# Reading a binder interface on RsfS, substitution by substitution

A tryptophan on a strand is the landmark of this site: in the starting model, side chains from two different binder helices rest against it. The target is ribosomal silencing factor RsfS from bacteria, a protein that keeps the two ribosomal subunits from joining. The binder is a small helical protein. Every structure and every outcome below is computed; nothing here has been measured in a laboratory.

Target sequence, RsfS: MVTKEKTKNRDMLEKIITYANEKKPDLIKIMNVGKITSLTDYFVIIKGSSNIHLRSIADNIKKKMKENGQNVWHMEGYENAKWILMDYVDIVIHIFDEETYYYYDIESLWGNAEVETLKTGE

Starting binder sequence, the first baseline: GESVLQRLRRRLSPGQRDFRLYLRSIMLYAGISNPEALEAAYEELFEEEDEEALEEFYEALEEFLEEASEEQREKIEKFMEKLLEMFERQQ

Co-folded model of the target and the binder:
């Protein structure tokens, strides 16, 4: 059964994915966590390369989402840019460099979440 | 012995790089339903970043961990251990 809230979140997810892909990340995964936590509905996991690359992904998402009337609620880790967290309330974006992505292994911590892996650039 | 939370409290302080990132990530990965006290303590800490707000956050987290299922506690503690390991490597 699809509600207005689920459709709104899916539209927002698609925009985030589009804006992230404009900066050609190595990987995007979507984790549906709404059935296992009350804090958010989705994690968007993005793997990038350098700190400059991670910041460019975050900058593009933040700019384009703001142009669509969606302000980020919390953004953390931007300065160090090994792990940038962008909290949009119902969707939380995690942008990792490759080493940090494998170190935290977020997917294993949430092993019972439904995961969708998107084919991104090579 | 000393719990993962007690070790984290000794290492994590407002002046450290990515302090807010780590606290927000702990909340998100705690995976708790209706964590109003924890969220309120986090928002106060986000605004003030002082010792009192930090102590309130840790007290709320400790209460959550005592009420959490064994599975939830294990996941959160595993994540907190990864954070502690990263702090040690950055020192």
């Amino acid at each position: 059964m699809v509600t207005k809230e689920k459709t709104k979140n899916r539209d927002m997810l698609e925009k985030i994915i589009t804006y992230a892909n404009e900066k050609k990340p190595d990987l995007i995964k979507i984790m549906n966590v709404g059935k296992i936590t009350s804090l958010t509905d989705y994690f968007v996991i993005i793997k990038g390369s350098s700190n400059i690359h991670l910041r460019s992904i975050a900058d593009n998402i933040k700019k384009k989402m703001k142009e669509n009337g969606q302000n980020v609620w919390h953004m953390e880790g931007y300065e160090n840019a090994k792990w940038i967290l962008m909290d949009y309330v119902d969707i939380v974006i995690h942008i990792f460099d490759e080493e940090t992505y494998y170190y935290y292994d977020i997917e294993s911590l949430w092993g019972n979440a439904e995961v969708e892996t998107l084919k991104t650039g090579e | 012995g000393e719990s993962v939370l007690q070790r984290l409290r000794r290492r994590l302080s407002p002046g450290q790089r990515d302090f807010r990132l780590y606290l927000r990530s702990i909340m998100l990965y705690a995976g708790i339903s209706n964590p109003e006290a924890l969220e309120a303590a986090y928002e106060e800490l986000f605004e003030e970043e002082d010792e009192e707000a930090l102590e309130e956050f840790y007290e709320a987290l400790e209460e959550f961990l005592e009420e959490a299922s064994e599975e939830q506690r294990e996941k959160i503690e595993k994540f907190m251990e990864k954070l502690l390991e990263m702090f040690e490597r950055q020192q």

The landmark is the target's W83. Around it lie E76, L85 and D87 on strands, Y103 and Y104 on a helix, and a further patch formed by L39, F43, I106 and W110. Binder helix 2 (around positions 20 to 29) and helix 5 (around 72 to 89) do most of the touching, while helix 3 reaches H74. Each candidate is compared with the baseline of the moment.

1. Quick sanity check on P to I at position 14, S to P at position 25 and F to Y at position 46: predicted gain, loss, or wash? In the baseline, P14 sits in a loop without steady target contact, S25 on helix 2 rests against W83, and F46 on helix 3 rests against H74.

Result: Loss, and a large one by prediction. The baseline stays. The model finds no reliable placement, so new contacts can't be read. Proline tends to disrupt a helix, which makes position 25 a suspect, but the three substitutions are not separated.

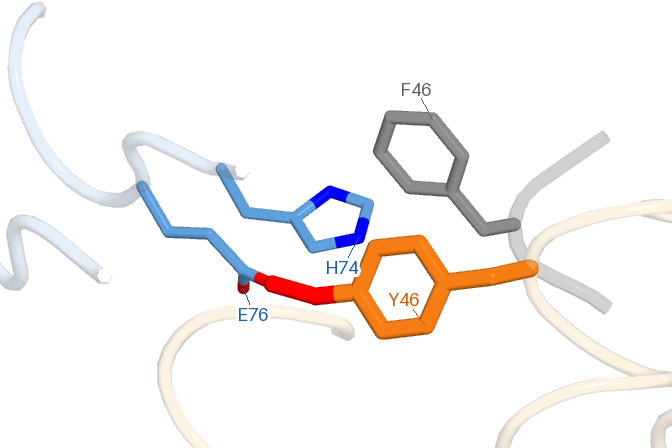
F to Y at position 46 near target residues H74 and E76, with the old side chain gray, the new one orange and the target blue. Each close-up shows one of several predicted models, with close polar atoms joined by dashes; the text follows the consensus of the predictions, so the two can differ.

2. I wonder if you could help me understand the effect of G to N at position 31 and N to H at position 34 on how well the binder is predicted to recognise the target. Both sit in the loop after helix 2. G31 lightly brushes I36, T37 and W110; N34 brushes S38.

Result: Predicted recognition suffers badly, and the baseline stays. No dependable pose emerges. Both new side chains are larger, so crowding in this close-lying loop is a possible cause.

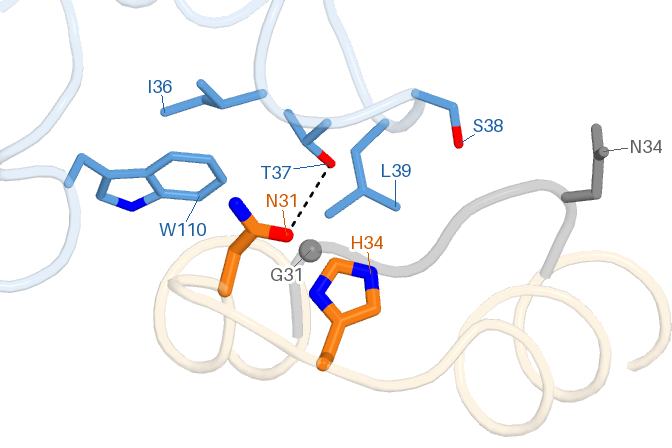
G to N at position 31 and N to H at position 34, with target residues I36, T37, S38, L39 and W110.

3. Could L to Y at position 21 together with E to R at position 43 weaken the predicted interaction with the target? L21, on helix 2, packs against E76, W83 and L85. E43, on helix 3, only grazes W73.

Result: Yes, it likely weakens it, by a large predicted margin. The baseline stays, and the binding pose is lost. Tyrosine is bulkier and more polar than leucine, which may suit this packed spot poorly; the charge reversal at 43 could also contribute.

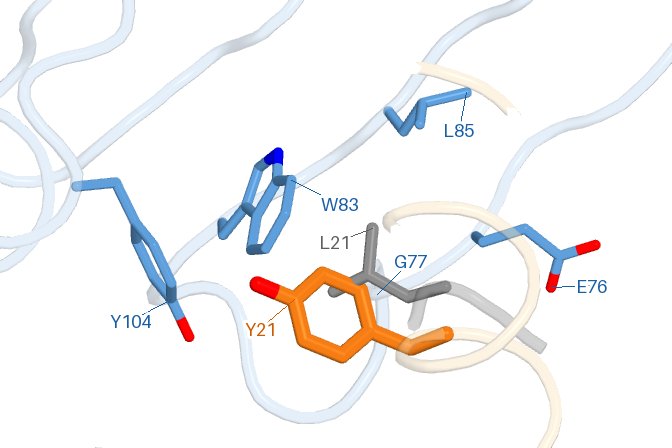
L to Y at position 21, laid onto the earlier design's pose, with target residues E76, G77, W83, L85 and Y104.

4. Quick sanity check on F to Y at position 79 and K to E at position 82: predicted gain, loss, or wash? Both are on helix 5. F79 packs on W83, Y104 and L109. K82 packs on Y103 and Y104, its side chain hydrogen-bonds to the backbone of Y103, and its own backbone bonds to Y103 as well.

Result: Loss, again large in the prediction; the baseline stays. The candidate has no trustworthy pose. Swapping lysine's positive charge for a negative one probably upsets the polar contact at Y103, though F79 changes too.

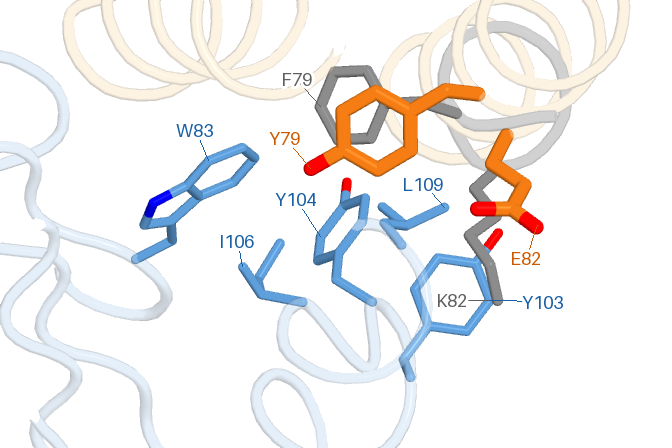
K to E at position 82 and F to Y at position 79, laid onto the earlier design's pose, with target residues W83, Y103, Y104, I106 and L109.

5. I wonder if you could help me understand the effect of K to N at position 82, L to M at position 83 and E to Q at position 85 on how well the binder is predicted to recognise the target. K82 holds Y103 and Y104 as before, L83 packs on Y104, and E85 hydrogen-bonds to Y103.

Result: Predicted recognition suffers greatly, and the baseline stays. The contacts can't be traced in an uncertain model. Asparagine is shorter than lysine and uncharged, so it may not replace lysine's hold on Y103.

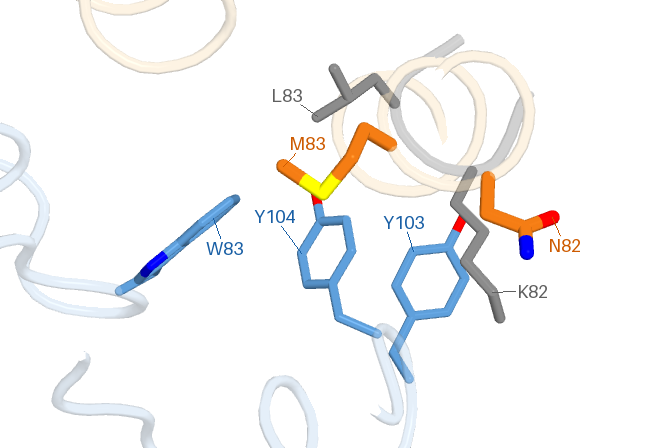
K to N at position 82 and L to M at position 83, laid onto the earlier design's pose, with target residues W83, Y103 and Y104.

6. Could L to I at position 21 and Y to V at position 29 weaken the predicted interaction with the target? L21 packs on E76, W83 and L85. Y29, near the end of helix 2, packs on F43, I106 and W110.

Result: Yes, it likely weakens it, and the predicted drop is large. The baseline stays, with no firm pose to inspect. Valine is much smaller than tyrosine and probably leaves the patch around W110 underfilled.

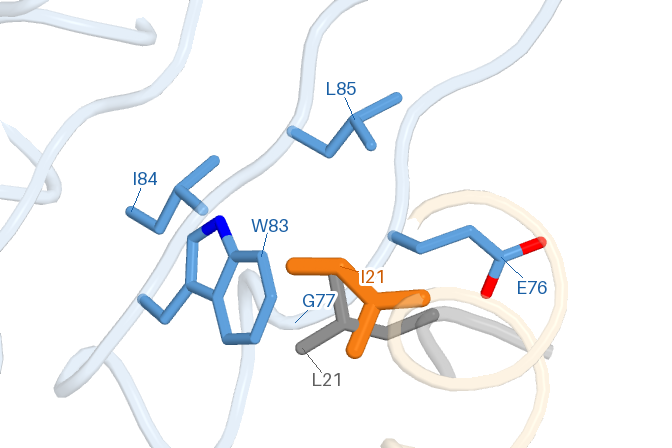
L to I at position 21, with target residues E76, G77, W83, I84 and L85.

7. Quick sanity check on R to N at position 24, K to V at position 82 and L to D at position 83: predicted gain, loss, or wash? R24, on helix 2, packs on L85 and forms a salt bridge with D87. K82 bonds to Y103 and packs on both tyrosines; L83 packs on Y104.

Result: Loss, predicted to be large; the baseline stays. The model cannot settle the complex. Two positive charges disappear and a negative one arrives beside Y104, any of which could hurt.

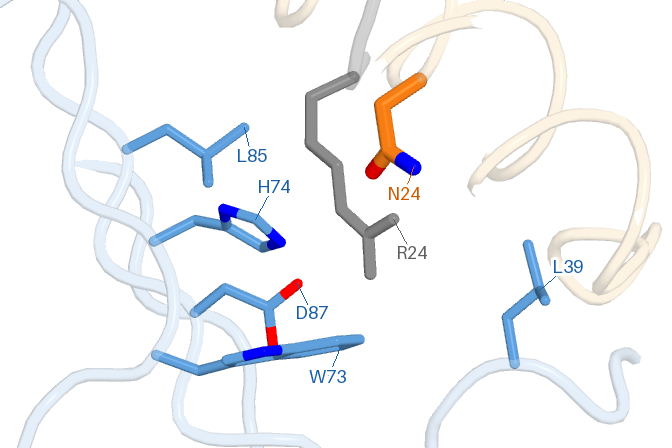
R to N at position 24, laid onto the earlier design's pose, with target residues L39, W73, H74, L85 and D87.

8. I wonder if you could help me understand the effect of S to L at position 25, K to Y at position 78 and K to F at position 82 on how well the binder is predicted to recognise the target. S25 rests against W83, K78 on helix 5 packs on L109, and K82 holds Y103 and Y104.

Result: Predicted recognition suffers severely, so the baseline stays. No pose is secure enough to read. Phenylalanine can pack on tyrosines, but its side chain cannot make lysine's hydrogen bond.

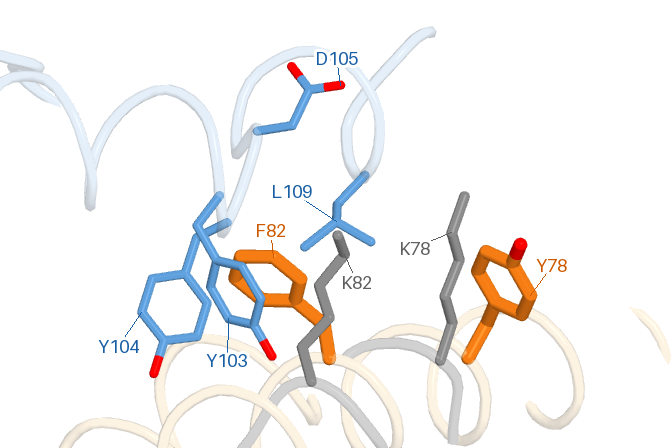
K to F at position 82 and K to Y at position 78, laid onto the earlier design's pose, with target residues Y103, Y104, D105 and L109.

9. Could M to L at position 27 and K to M at position 82 weaken the predicted interaction with the target? M27, on helix 2, only skims L39. K82 makes its bonds and packing at Y103 and Y104.

Result: Yes, it likely weakens it, with a large predicted loss. The baseline stays, and the pose is unreliable. Methionine is long like lysine but has no charge, which hints that length alone is not enough at 82.

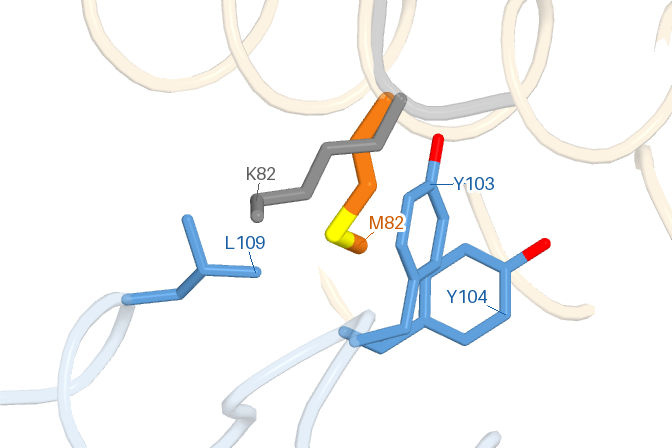
K to M at position 82, laid onto the earlier design's pose, with target residues Y103, Y104 and L109.

10. Quick sanity check on L to I at position 21, R to I at position 24 and F to V at position 46: predicted gain, loss, or wash? L21 packs on E76, W83 and L85; R24 packs on L85 and pairs with D87; F46 packs on H74.

Result: Loss, a large one in the prediction; the baseline stays. The complex is not modelled with confidence. Isoleucine carries no charge, so the salt bridge to D87 cannot form.

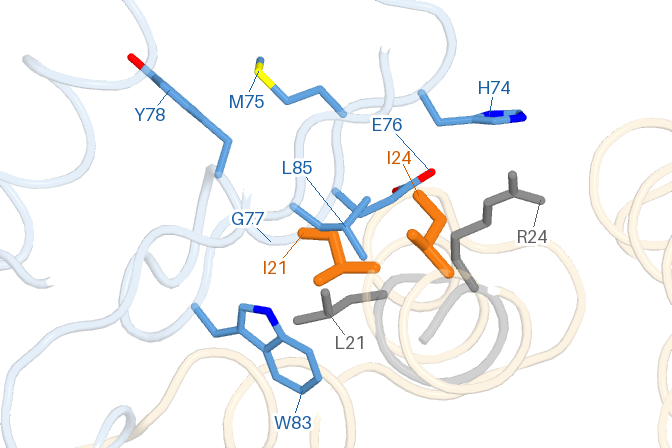
L to I at position 21 and R to I at position 24, laid onto the earlier design's pose, with target residues H74, M75, E76, G77, Y78, W83 and L85.

11. I wonder if you could help me understand the effect of G to S at position 1, F to Y at position 46 and F to L at position 87 on how well the binder is predicted to recognise the target. F46 packs on H74. G1, in a loop, and F87, on helix 5, have no steady target contact.

Result: Predicted recognition improves plainly, and this candidate becomes the new baseline. Y46 now hydrogen-bonds to H74 and E76 and packs on both, while L28 loses its packing on L39. The tyrosine's added polar group is the likeliest contributor, since positions 1 and 87 still touch nothing steadily.

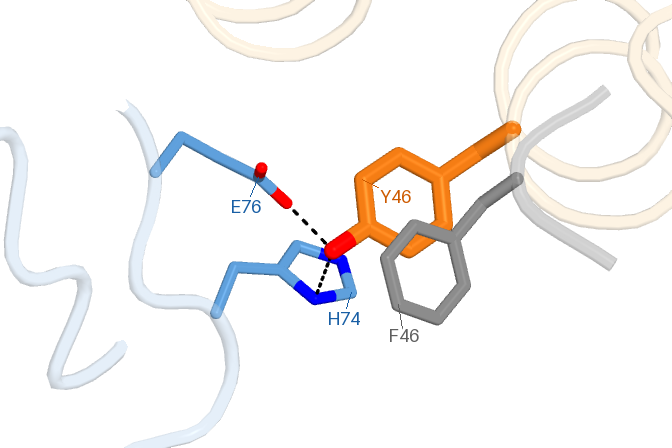
F to Y at position 46, with target residues H74 and E76.

12. Could R to H at position 24, Q to F at position 72 and L to M at position 83 weaken the predicted interaction with the target? R24 packs on L85 and pairs with D87. Q72, on helix 5, has no steady target contact, and L83 touches Y104 only lightly in this baseline.

Result: Yes, it likely weakens it, and by a wide predicted margin. The baseline stays; the pose is not dependable. Histidine is shorter than arginine and often uncharged, so it is probably a poorer partner for D87.

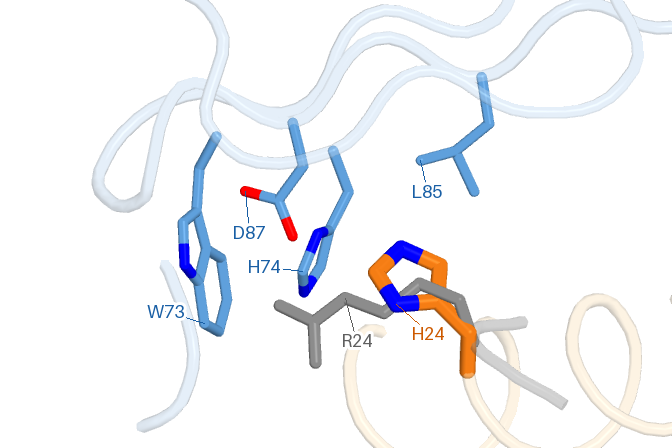
R to H at position 24, laid onto the earlier design's pose, with target residues W73, H74, L85 and D87.

13. Quick sanity check on Y to M at position 29 and L to I at position 87: predicted gain, loss, or wash? Y29 packs on I106 and W110 in this baseline. L87 has no steady target contact.

Result: Gain, and a large one by prediction; this candidate is the new baseline. M29 packs on F43, I106 and W110. L28 regains L39, and the backbones of I32 and S33 hydrogen-bond to T37 and S38. In exchange, Y22 loses W83, Y46 loses its packing on E76, and K78 loses L109. Flexible methionine may fit the greasy patch better, though position 87 changes as well.

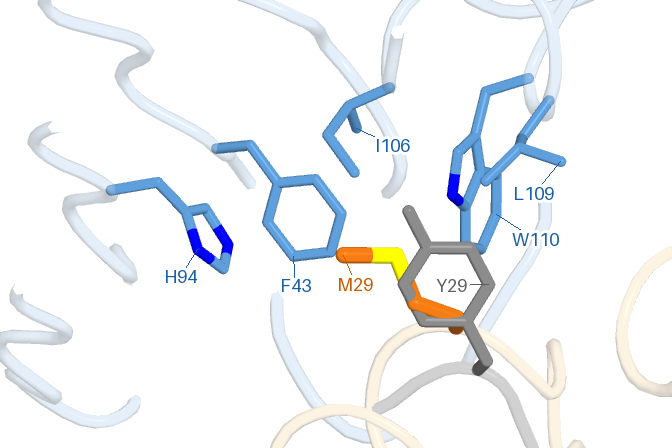
Y to M at position 29, with target residues F43, H94, I106, L109 and W110.

14. I wonder if you could help me understand the effect of L to F at position 83 and R to A at position 89 on how well the binder is predicted to recognise the target. L83 packs on Y104, and R89, late in helix 5, lightly touches E99 and Y103.

Result: Predicted recognition suffers heavily, and the baseline stays. F83 packs on both W83 and Y104, but F79 loses Y104 and A89 touches nothing steadily. In the loop, G31's backbone gains a bond to T37 while those from I32 and S33 vanish. The bulkier phenylalanine may crowd its neighbours.

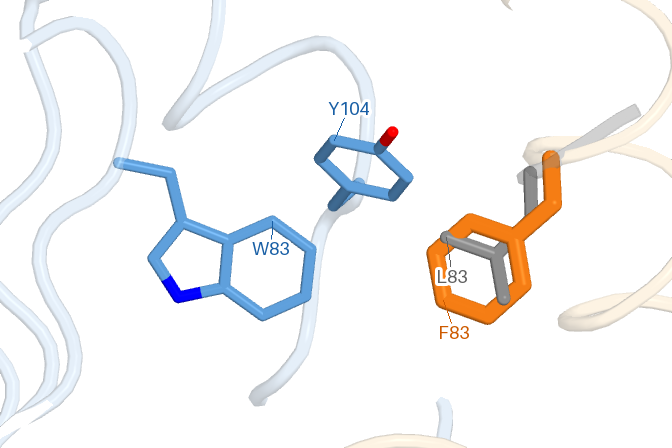
L to F at position 83, with target residues W83 and Y104.

15. Could Y to I at position 22, S to E at position 33 and E to Q at position 43 weaken the predicted interaction with the target? Y22, on helix 2, barely reaches Y104. S33's backbone bonds to S38, and E43 packs on W73.

Result: Yes, it likely weakens it, with a large predicted loss; the baseline stays. E33 keeps the backbone bond, I22 has no steady contact, Q43 only brushes W73 and H74, and E39 loses L39. These modest changes do not fully explain so large a drop.

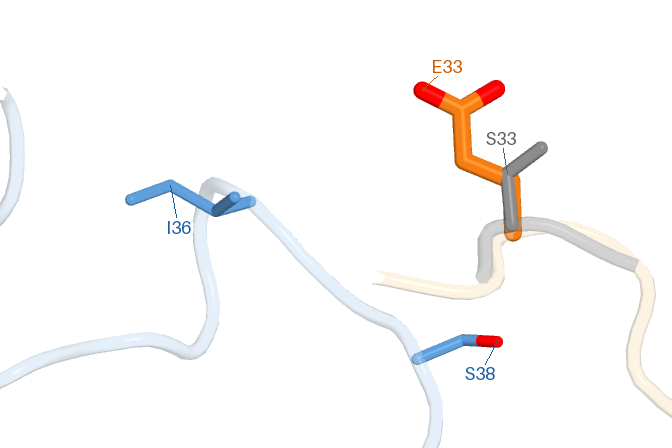
S to E at position 33, with target residues I36 and S38.

16. Quick sanity check on M to Y at position 29 and I to M at position 32: predicted gain, loss, or wash? M29 packs on F43, I106 and W110. I32, in the loop, hydrogen-bonds through its backbone to T37 and S38.

Result: Loss, large in the prediction, and the baseline stays. No confident arrangement appears, so the contacts offer no explanation. Tyrosine's return at 29 may cost some fit, but the change at 32 is not separated from it.

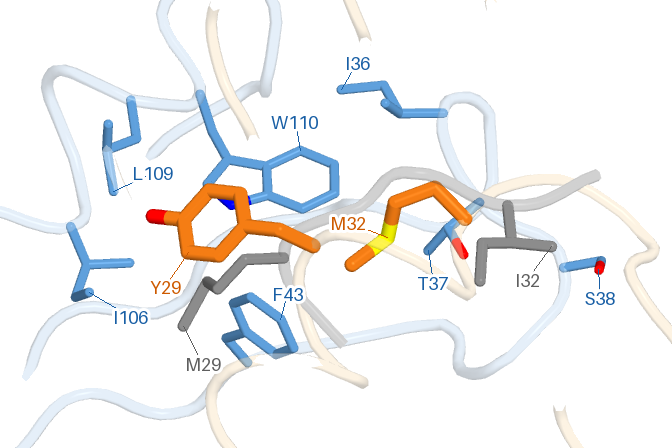
M to Y at position 29 and I to M at position 32, laid onto the earlier design's pose, with target residues I36, T37, S38, F43, I106, L109 and W110.

The best candidate overall is the one from trial 13. It differs from the start by G to S at position 1, Y to M at position 29, F to Y at position 46 and F to I at position 87, and it is predicted to be far better than the start.

Final binder sequence: SESVLQRLRRRLSPGQRDFRLYLRSIMLMAGISNPEALEAAYEELYEEEDEEALEEFYEALEEFLEEASEEQREKIEKFMEKLLEMIERQQ

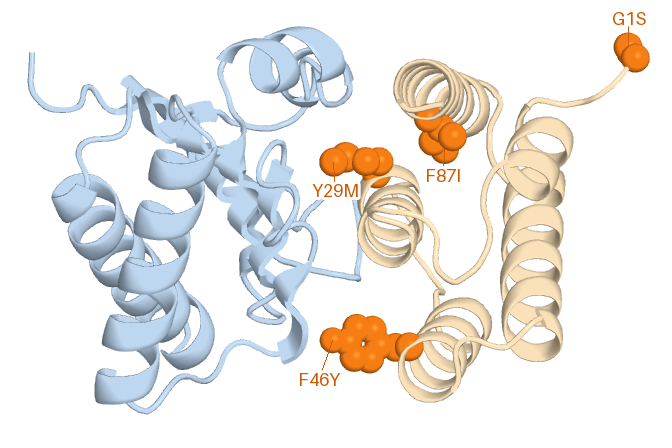
The whole final complex, target pale blue and binder pale orange, with the side chains that differ from the start shown as orange spheres.

What does this target want from a binder? The predictions favor a greasy side chain at 21 for E76, W83 and L85, where leucine is kept and both isoleucine and tyrosine appear only in losing candidates. At 79, phenylalanine spans W83, Y104 and L109. At 29, a long, flexible methionine looks best for F43, I106 and W110.

Charge matters at two places. Arginine at 24 pairs with D87, and lysine at 82 grips Y103 and Y104; every replacement tried at either position falls in a losing candidate, always alongside other substitutions. At 46, tyrosine can add a hydrogen bond to H74, though it does not rescue a candidate that also carries changes at 14 and 25.

The predictions also favor leaving the loop at 31 to 34 alone, since its backbone meets T37 and S38, and keeping leucine at 83 beside Y104. What to avoid, with doubt wherever changes came together, is proline within helix 2, reversed or lost charge at 24 and 82, and extra bulk where the binder already sits close.